# Design review: a minibinder against an atypical PilZ domain receptor

The surface covered by the binder was largely helical and rich in leucine, with charged and polar residues around its edges. It belonged to an atypical PilZ domain-containing cyclic di-GMP receptor from Pseudomonadota.

Target sequence: MNSTLRVEAFLPIAWEKQAMEPQTLAALRKGAQLLMHAFNLMDLSPLHESDGDNAHLQRLDAKVDLILHLLAQNLQGSRSLPTSVNVELGPEIVSWQEAGTLPAVGDTVVVALYLNPGLPLPVRLPAHVTASGDGRVTVRLAELGHELEEFWQQWVFRQHRREVHARRPGY

Starting binder, 66 residues: SLQVLKNLLKAALETDLIEEISENFDLIMKLMEEVFEDIKNSEEYREVREVLEEFIRKAKEAREQR

A model of the two together, with the target as the first chain:
Amino acid sequence: MNSTLRVEAFLPIAWEKQAMEPQTLAALRKGAQLLMHAFNLMDLSPLHESDGDNAHLQRLDAKVDLILHLLAQNLQGSRSLPTSVNVELGPEIVSWQEAGTLPAVGDTVVVALYLNPGLPLPVRLPAHVTASGDGRVTVRLAELGHELEEFWQQWVFRQHRREVHARRPGY
Amino acid sequence: SLQVLKNLLKAALETDLIEEISENFDLIMKLMEEVFEDIKNSEEYREVREVLEEFIRKAKEAREQR
Repeated sequence: MNSTLRVEAFLPIAWEKQAMEPQTLAALRKGAQLLMHAFNLMDLSPLHESDGDNAHLQRLDAKVDLILHLLAQNLQGSRSLPTSVNVELGPEIVSWQEAGTLPAVGDTVVVALYLNPGLPLPVRLPAHVTASGDGRVTVRLAELGHELEEFWQQWVFRQHRREVHARRPGY
Repeated sequence: SLQVLKNLLKAALETDLIEEISENFDLIMKLMEEVFEDIKNSEEYREVREVLEEFIRKAKEAREQR
């Protein structure tokens, strides 16, 4: 993955200062890993172009989709999302306009990113603040582990492809 | 789709999501039980069954404690 790759996304984001005890980091990695894997899989579901021999799988998939829809409705009714802003995303960085209090350079933080607009579950990523000023925060993602790092980079790369297509003349 | 559900339910077991399920609780549980039955004999989906069973159990326990 090209580490200079950057994409823009309009999404809810929040942050909090967090000491990274080993147990805290392990829990963050596990949760983020599960969510990122699910979001990557959701983007691949249209590749399921099967013949009629999979009718029972289609019915099972419909039940699963309904469960997911009902769960999302429950979460949307019980949770408030942070303000959506333009966020710049790369394989190792996250940067955004922050209207509230800014963290200090060198702070250890958790960044909460709501990557799926229909599902109010944040991916929580450990990071260090590398720039903070003029209402803008930049963090460098840290200690993701191999699996979460791969899922994150896979997701970012896919958004980059979408962004390139969306910027073509005629849109 | 089953792998997406598995991952989301596992993530939910690590958080308080279970306690946030109130609307359509019985329908959600019924659908999850139907999915469990549809895959109960599948070795391929054994982990999904295990996650579904644990989620259903904990969700019903959380509701009863309220």

The binder's first helix lay along target residues K30 to M42 and reached L119. Its second helix and the following loop met target L70 to R79, and its third helix covered target L60 to L71. All structures and outcomes here were computed rather than measured. Each trial was made on the current lead, the best design up to that point.

## Trial 1: L8I

Binder L8, in the first helix, rested against target A38 and L119. With L8I introduced, predicted binding was neither tighter nor weaker. Isoleucine kept target L119 and reached L68 and L121 but left A38, apparently an even exchange. It was not kept.

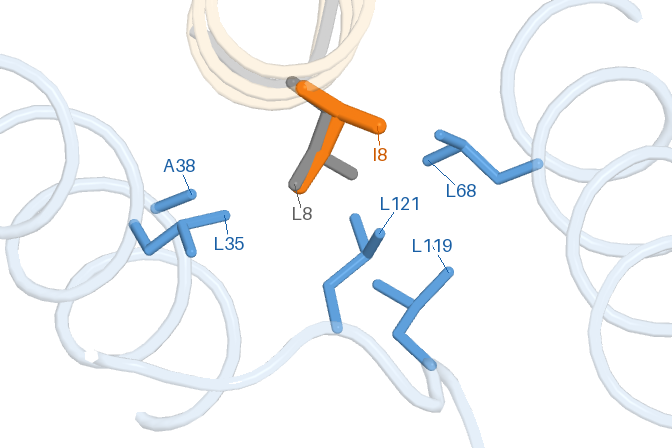
L8I, with the old side chain in gray, the new one in orange, and target L35, A38, L68, L119 and L121 in blue. Each close-up shows one of several predicted models, with close polar atoms joined by dashes; the discussion ignores those that don't recur across predictions.

## Trial 2: E23K

Binder loop residue E23 made a backbone hydrogen bond to target N74. E23K was predicted to leave binding unchanged. Lysine made the same bond, which probably explained why reversing the charge mattered little. E23 stayed.

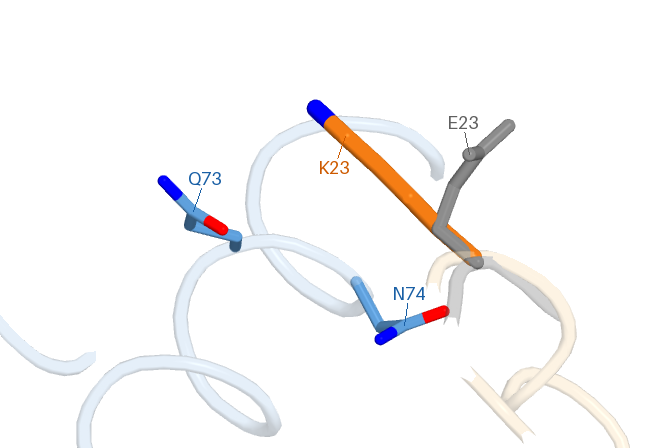
E23K beside target Q73 and N74.

## Trial 3: V4A, A11Y and E20Q

In the binder's first helix, V4 touched target L41 and M42, and A11 touched target L34 and L35. Binder E20, in the second helix, lay against target L75, hydrogen-bonded to S78 and formed a salt bridge with R79. When all three replacements were introduced, modelled binding improved greatly, and this design became the current lead.

Binder Y11 added target G31 and L121 to alanine's contacts, A4 sat against target A38 and L41, and Q20 hydrogen-bonded to target S78 and R79. The aromatic ring plausibly buried more nonpolar surface, although this trial could not apportion the credit.

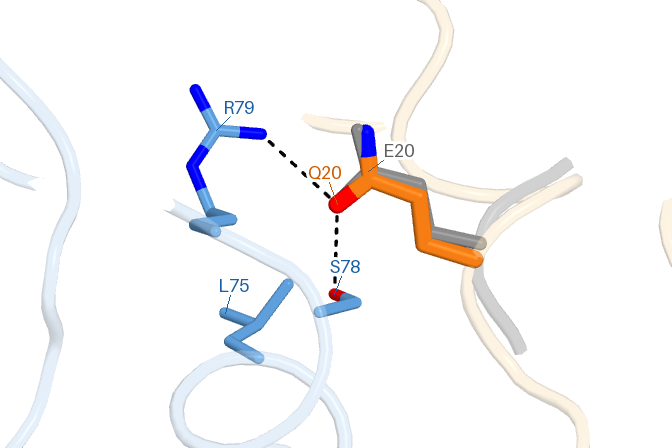
E20Q with target L75, S78 and R79.

## Trial 4: L8E

Binder L8 still contacted target A38 and L119. For this binder, L8E severely hindered predicted binding. Glutamate touched only target L68, and the pose shifted: binder N7 and K10 came away from target L34, and N7 lost its hydrogen bond to target H37. The likely cause was the cost of burying a charge among nonpolar side chains.

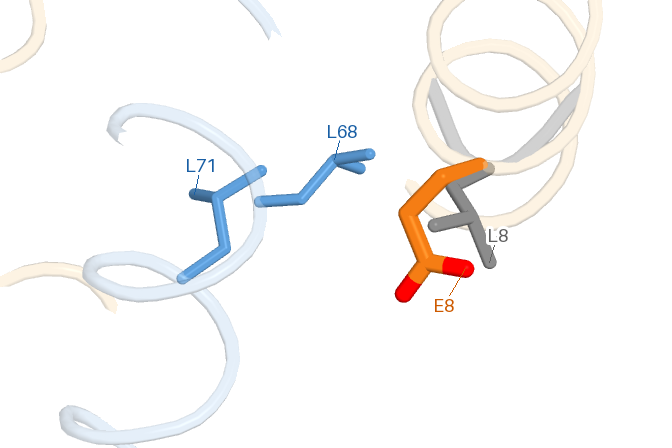
L8E near target L68 and L71, with the old binder laid onto the new pose.

## Trial 5: S1R

In the current lead, the binder's terminal S1 only grazed target D61, V64 and D65. With S1R, the binder ended up binding worse in the prediction. Arginine lay against target D61 without a salt bridge, and binder N7 gained target A38. These contacts did not explain the decline.

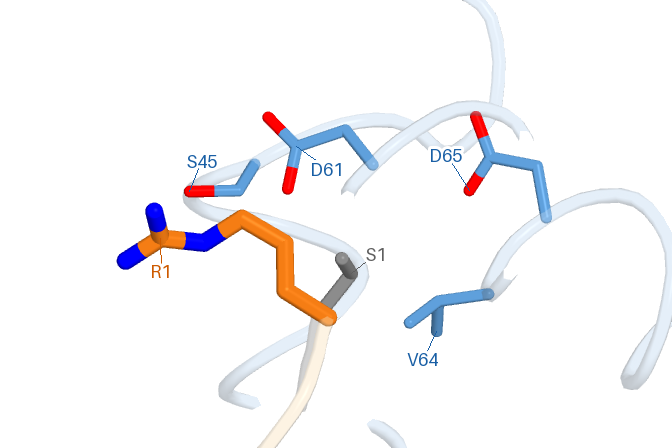
S1R with target S45, D61, V64 and D65.

## Trial 6: Y11M

Binder Y11 covered target G31, L34, L35 and L121. Y11M was computed to be strongly affinity-reducing. Methionine found no lasting contact, and in the altered pose binder L2 lost target L60 while N7 lost target L34 and H37. This suggested that the ring helped seat the whole first helix.

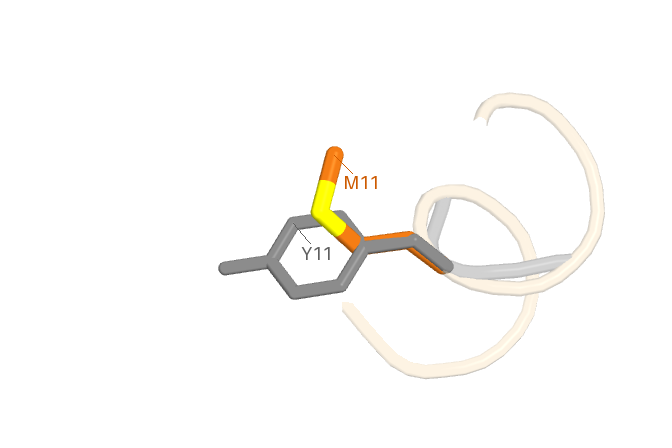
Y11M, with the old binder laid onto the new pose and no target residue close enough to draw.

## Trial 7: L8M, Q20E and S22P

Binder L8 touched target A38 and L119, Q20 bonded to target S78 and R79, and loop residue S22 made a backbone hydrogen bond to target N74. Once these replacements were made, the design became a much weaker binder in the model.

Methionine moved to target L68 and L121, binder E20 and P22 merely brushed target N74, and binder Y11 lost target L121. Proline, which lacks an amide hydrogen and restricts the backbone, may have disturbed the loop, but its effect was not isolated.

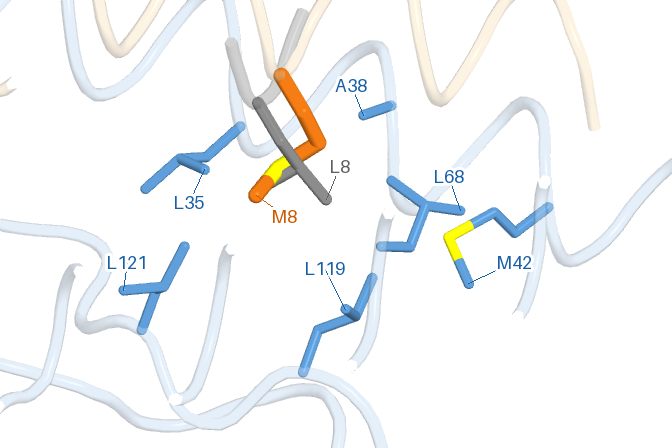
L8M among target L35, A38, M42, L68, L119 and L121.

## Trial 8: I28M

Binder I28, in the third helix, lay against target L70 and L71. I28M was predicted to make little difference to binding. Methionine met the same leucines, suggesting some tolerance of hydrophobic shape here. I28 stayed.

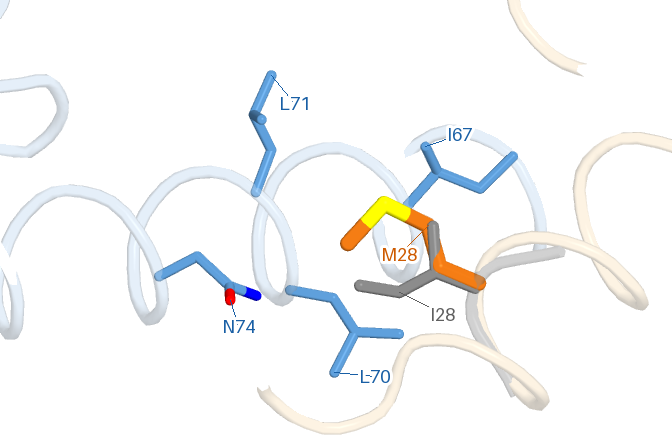
I28M with target I67, L70, L71 and N74.

## Trial 9: L8I

Binder L8, against target A38 and L119, was again replaced by isoleucine, now alongside binder A4, Y11 and Q20. When L8I entered this background, predicted binding improved, and the variant became the current lead.

Isoleucine reached target L68, L119 and L121 as in trial 1, but this time also held A38. The changed neighbors at binder positions 4 and 11 may have let its branched side chain fit more closely.

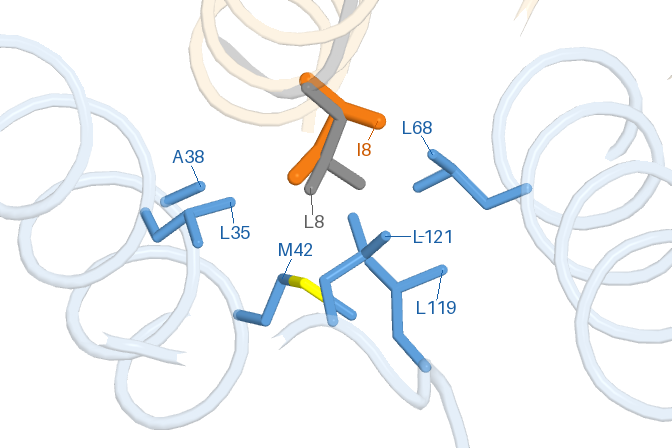
L8I among target L35, A38, M42, L68, L119 and L121.

## Trial 10: L9Q, E14K and M32N

In the binder's first helix, L9 grazed target L71 and E14 formed a salt bridge with target K30. Binder M32, in the third helix, rested on target I67. Together, the replacements greatly hindered modelled binding.

All three new side chains made only glancing contact, and binder I8 lost target L119. Placing lysine near lysine and making two hydrophobic positions polar could each have contributed.

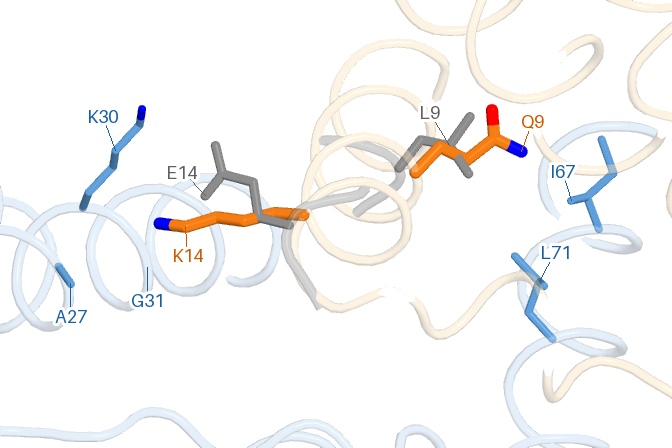
E14K and L9Q with target A27, K30, G31, I67 and L71.

## Trial 11: L17W

Binder L17, in the second helix, leaned on target L75. With L17W, the design was expected to bind far worse. Tryptophan kept target L75 and added L71, so the contacts alone did not explain the loss. Its bulk may have been hard to accommodate.

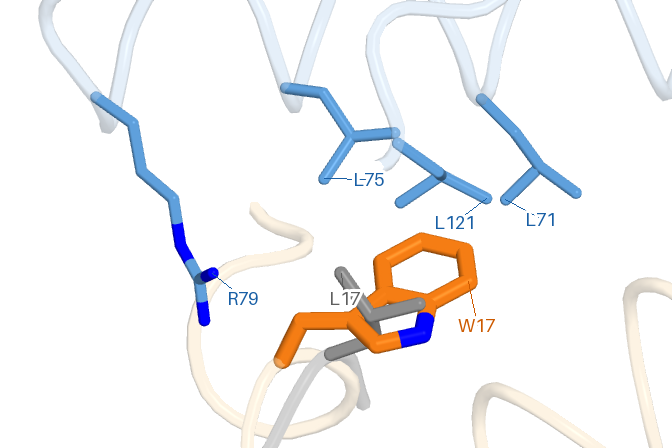
L17W with target L71, L75, R79 and L121.

## Trial 12: N7D, I8D and E14I

Binder N7 touched target L34 and hydrogen-bonded to H37, binder I8 sat among target A38, L68, L119 and L121, and binder E14 paired with target K30. The combination was computed to reduce affinity sharply. The variant could not be placed reliably on the target. Aspartate at position 8 was a likely contributor, given L8E, though the other replacements may have mattered too.

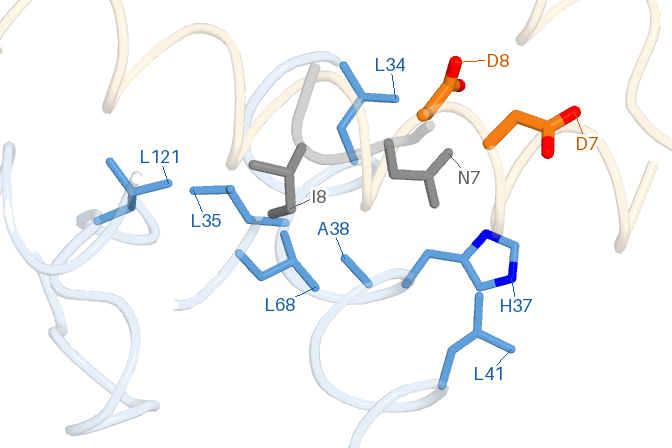
I8D and N7D laid onto the earlier design's pose, near target L34, L35, H37, A38, L41, L68 and L121.

## Trial 13: D16G, E34S and V35F

Binder D16, in the second helix, skimmed target R79. In the third, E34 formed a salt bridge with target K63, and V35 touched target L60 and K63. Once all three were replaced, predicted binding became far weaker.

Glycine had no stable contact, serine hydrogen-bonded to target K63, and phenylalanine met target L60 and V64. Binder Q20 also lost target S78, and N24 lost target L70. The missing salt bridge, a helix loosened by glycine and the larger ring were all possible causes.

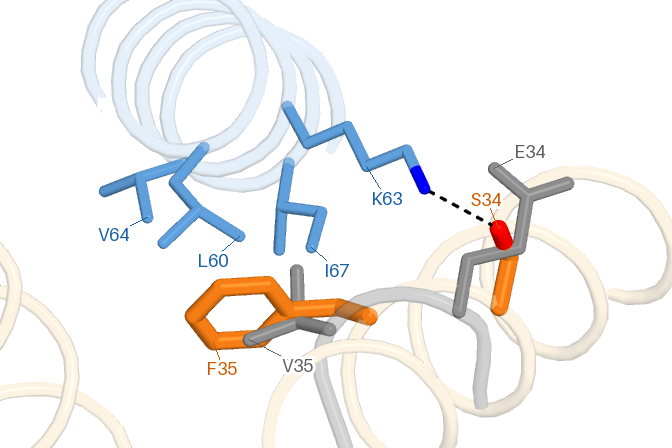
V35F and E34S with target L60, K63, V64 and I67.

## Trial 14: E14D

Binder E14 lay along target K30 and paired with its charge. E14D was predicted to leave binding about the same. The shorter aspartate gave up the packing but kept the salt bridge, suggesting that charge mattered more than length. E14 stayed.

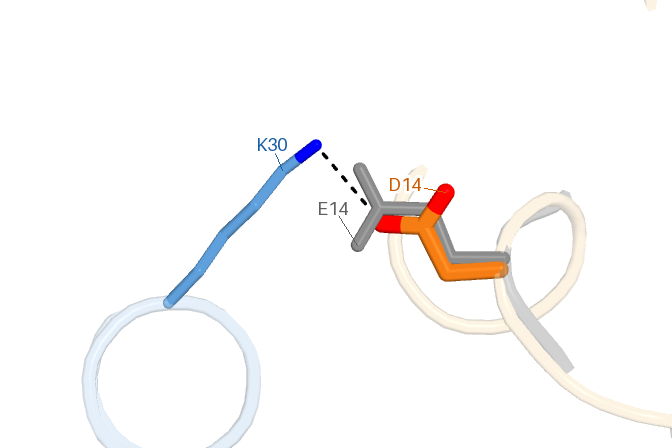
E14D beside target K30.

## Trial 15: L17E

Binder L17 contacted target L75. When L17E was introduced into the current lead, modelled binding weakened. Glutamate left target L75 for a salt bridge with R79, which lost its hydrogen bond to binder Q20. The new charge pair apparently did not repay those losses.

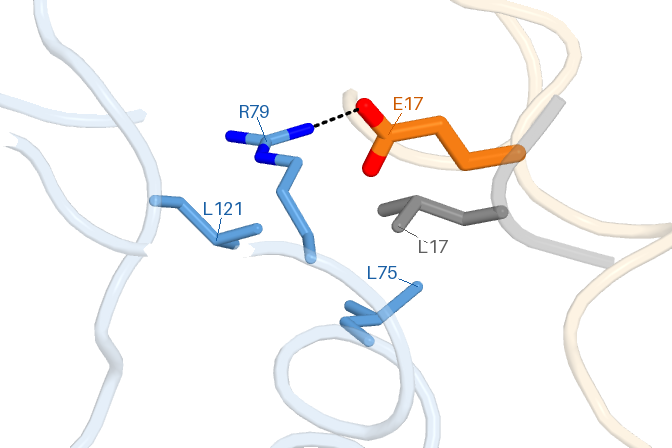
L17E with target L75, R79 and L121.

## Trial 16: D16G, Q20K and E23P

Binder D16 lightly touched target R79, Q20 bonded to target S78 and R79, and E23 made its backbone bond to target N74. For this binder, the set hindered predicted binding.

Proline preserved the backbone bond, but glycine held no contact and lysine only grazed target N74. New contacts elsewhere, with target L71 and L75, did not compensate. Losing the glutamine's hydrogen bonds was one plausible cause.

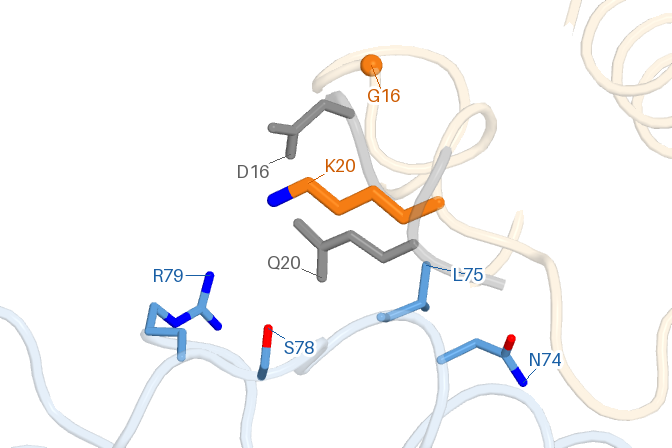
Q20K and D16G with target N74, L75, S78 and R79.

## Trial 17: Y11V

Binder Y11 spanned target G31, L34, L35 and L121. With Y11V, the binder ended up with far worse computed binding. Valine reached only target L34 and L35, as the original alanine had. Taken with Y11M, this implied that hydrophobicity was insufficient without the ring's size and shape.

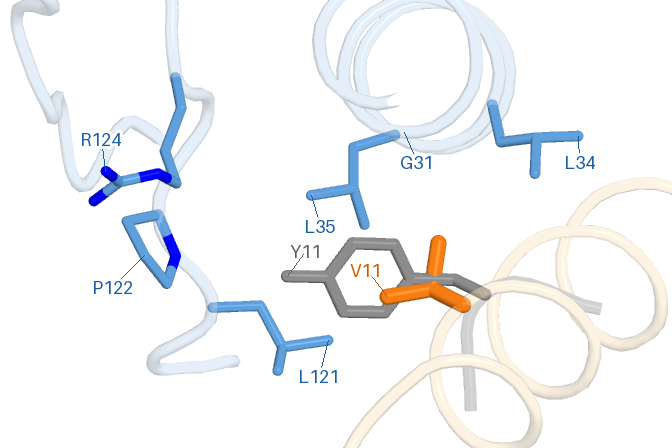
Y11V with target G31, L34, L35, L121, P122 and R124.

## Trial 18: N7L

Binder N7, in the first helix, touched target L34 and hydrogen-bonded to H37. N7L was predicted to be affinity-enhancing and was carried into the current lead. Leucine settled against target H37 and A38, while binder A4 lost target A38. Nonpolar burial here seemed to be worth more than the hydrogen bond.

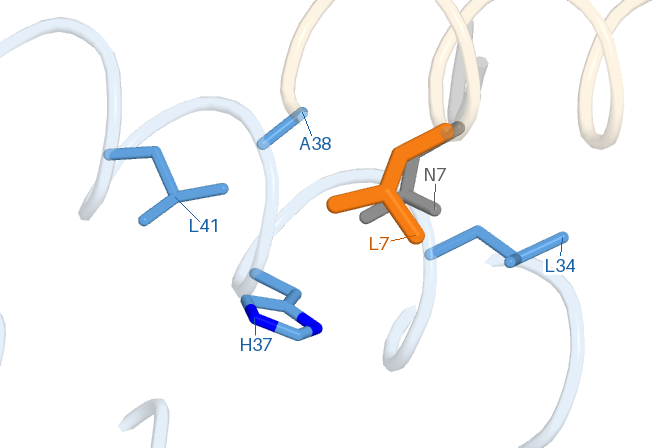
N7L with target L34, H37, A38 and L41.

## Trial 19: E23K

Binder E23 still held target N74 through a backbone hydrogen bond. Once E23K was introduced, modelled binding was neither stronger nor weaker. The bond persisted as in trial 2, again suggesting a minor role for the side chain. E23 stayed.

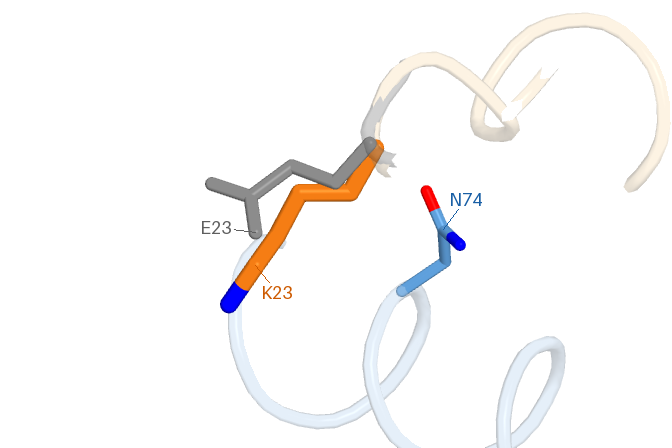
E23K beside target N74.

## The resulting design and the target's preferences

The best design came from trial 18 and carried V4A, N7L, L8I, A11Y and E20Q. It was predicted to bind far better than the start, with a confidently modelled interface.

Final binder: SLQALKLILKYALETDLIEQISENFDLIMKLMEEVFEDIKNSEEYREVREVLEEFIRKAKEAREQR

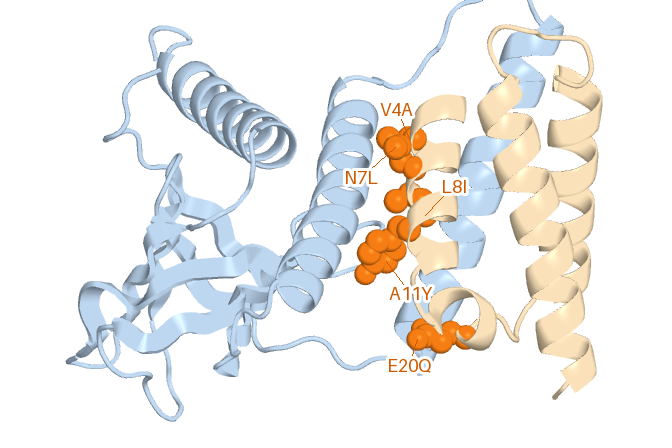
The final complex, with the target pale blue, the binder pale orange and side chains that differ from the start as orange spheres.

The predictions favored a hydrophobic face on the binder's first helix: tyrosine at 11 reaching target G31 and L121, isoleucine at 8 among target A38, L68 and L119, and leucine at 7 against target H37 and A38. Isoleucine helped only after other positions had changed, so a neutral replacement could be worth retesting.

At the edges, the favored designs had an acid at binder position 14 facing target K30, leucine at 17 on target L75, glutamine at 20 bonding to target S78 and R79, and backbone bonds from the loop to target N74. Their third helix laid nonpolar residues along target L60 to L71, with binder E34 and D38 paired to target K63. Support for positions 20, 22, 32, 34 and 35 came only from combined replacements. Binder E14D, E23K and I28M were tolerated.

The predictions disfavored an acid at binder position 8 or 17, methionine or valine at 11, tryptophan at 17 and arginine at 1, as well as the combinations that broke the salt bridges made by binder E14 or E34.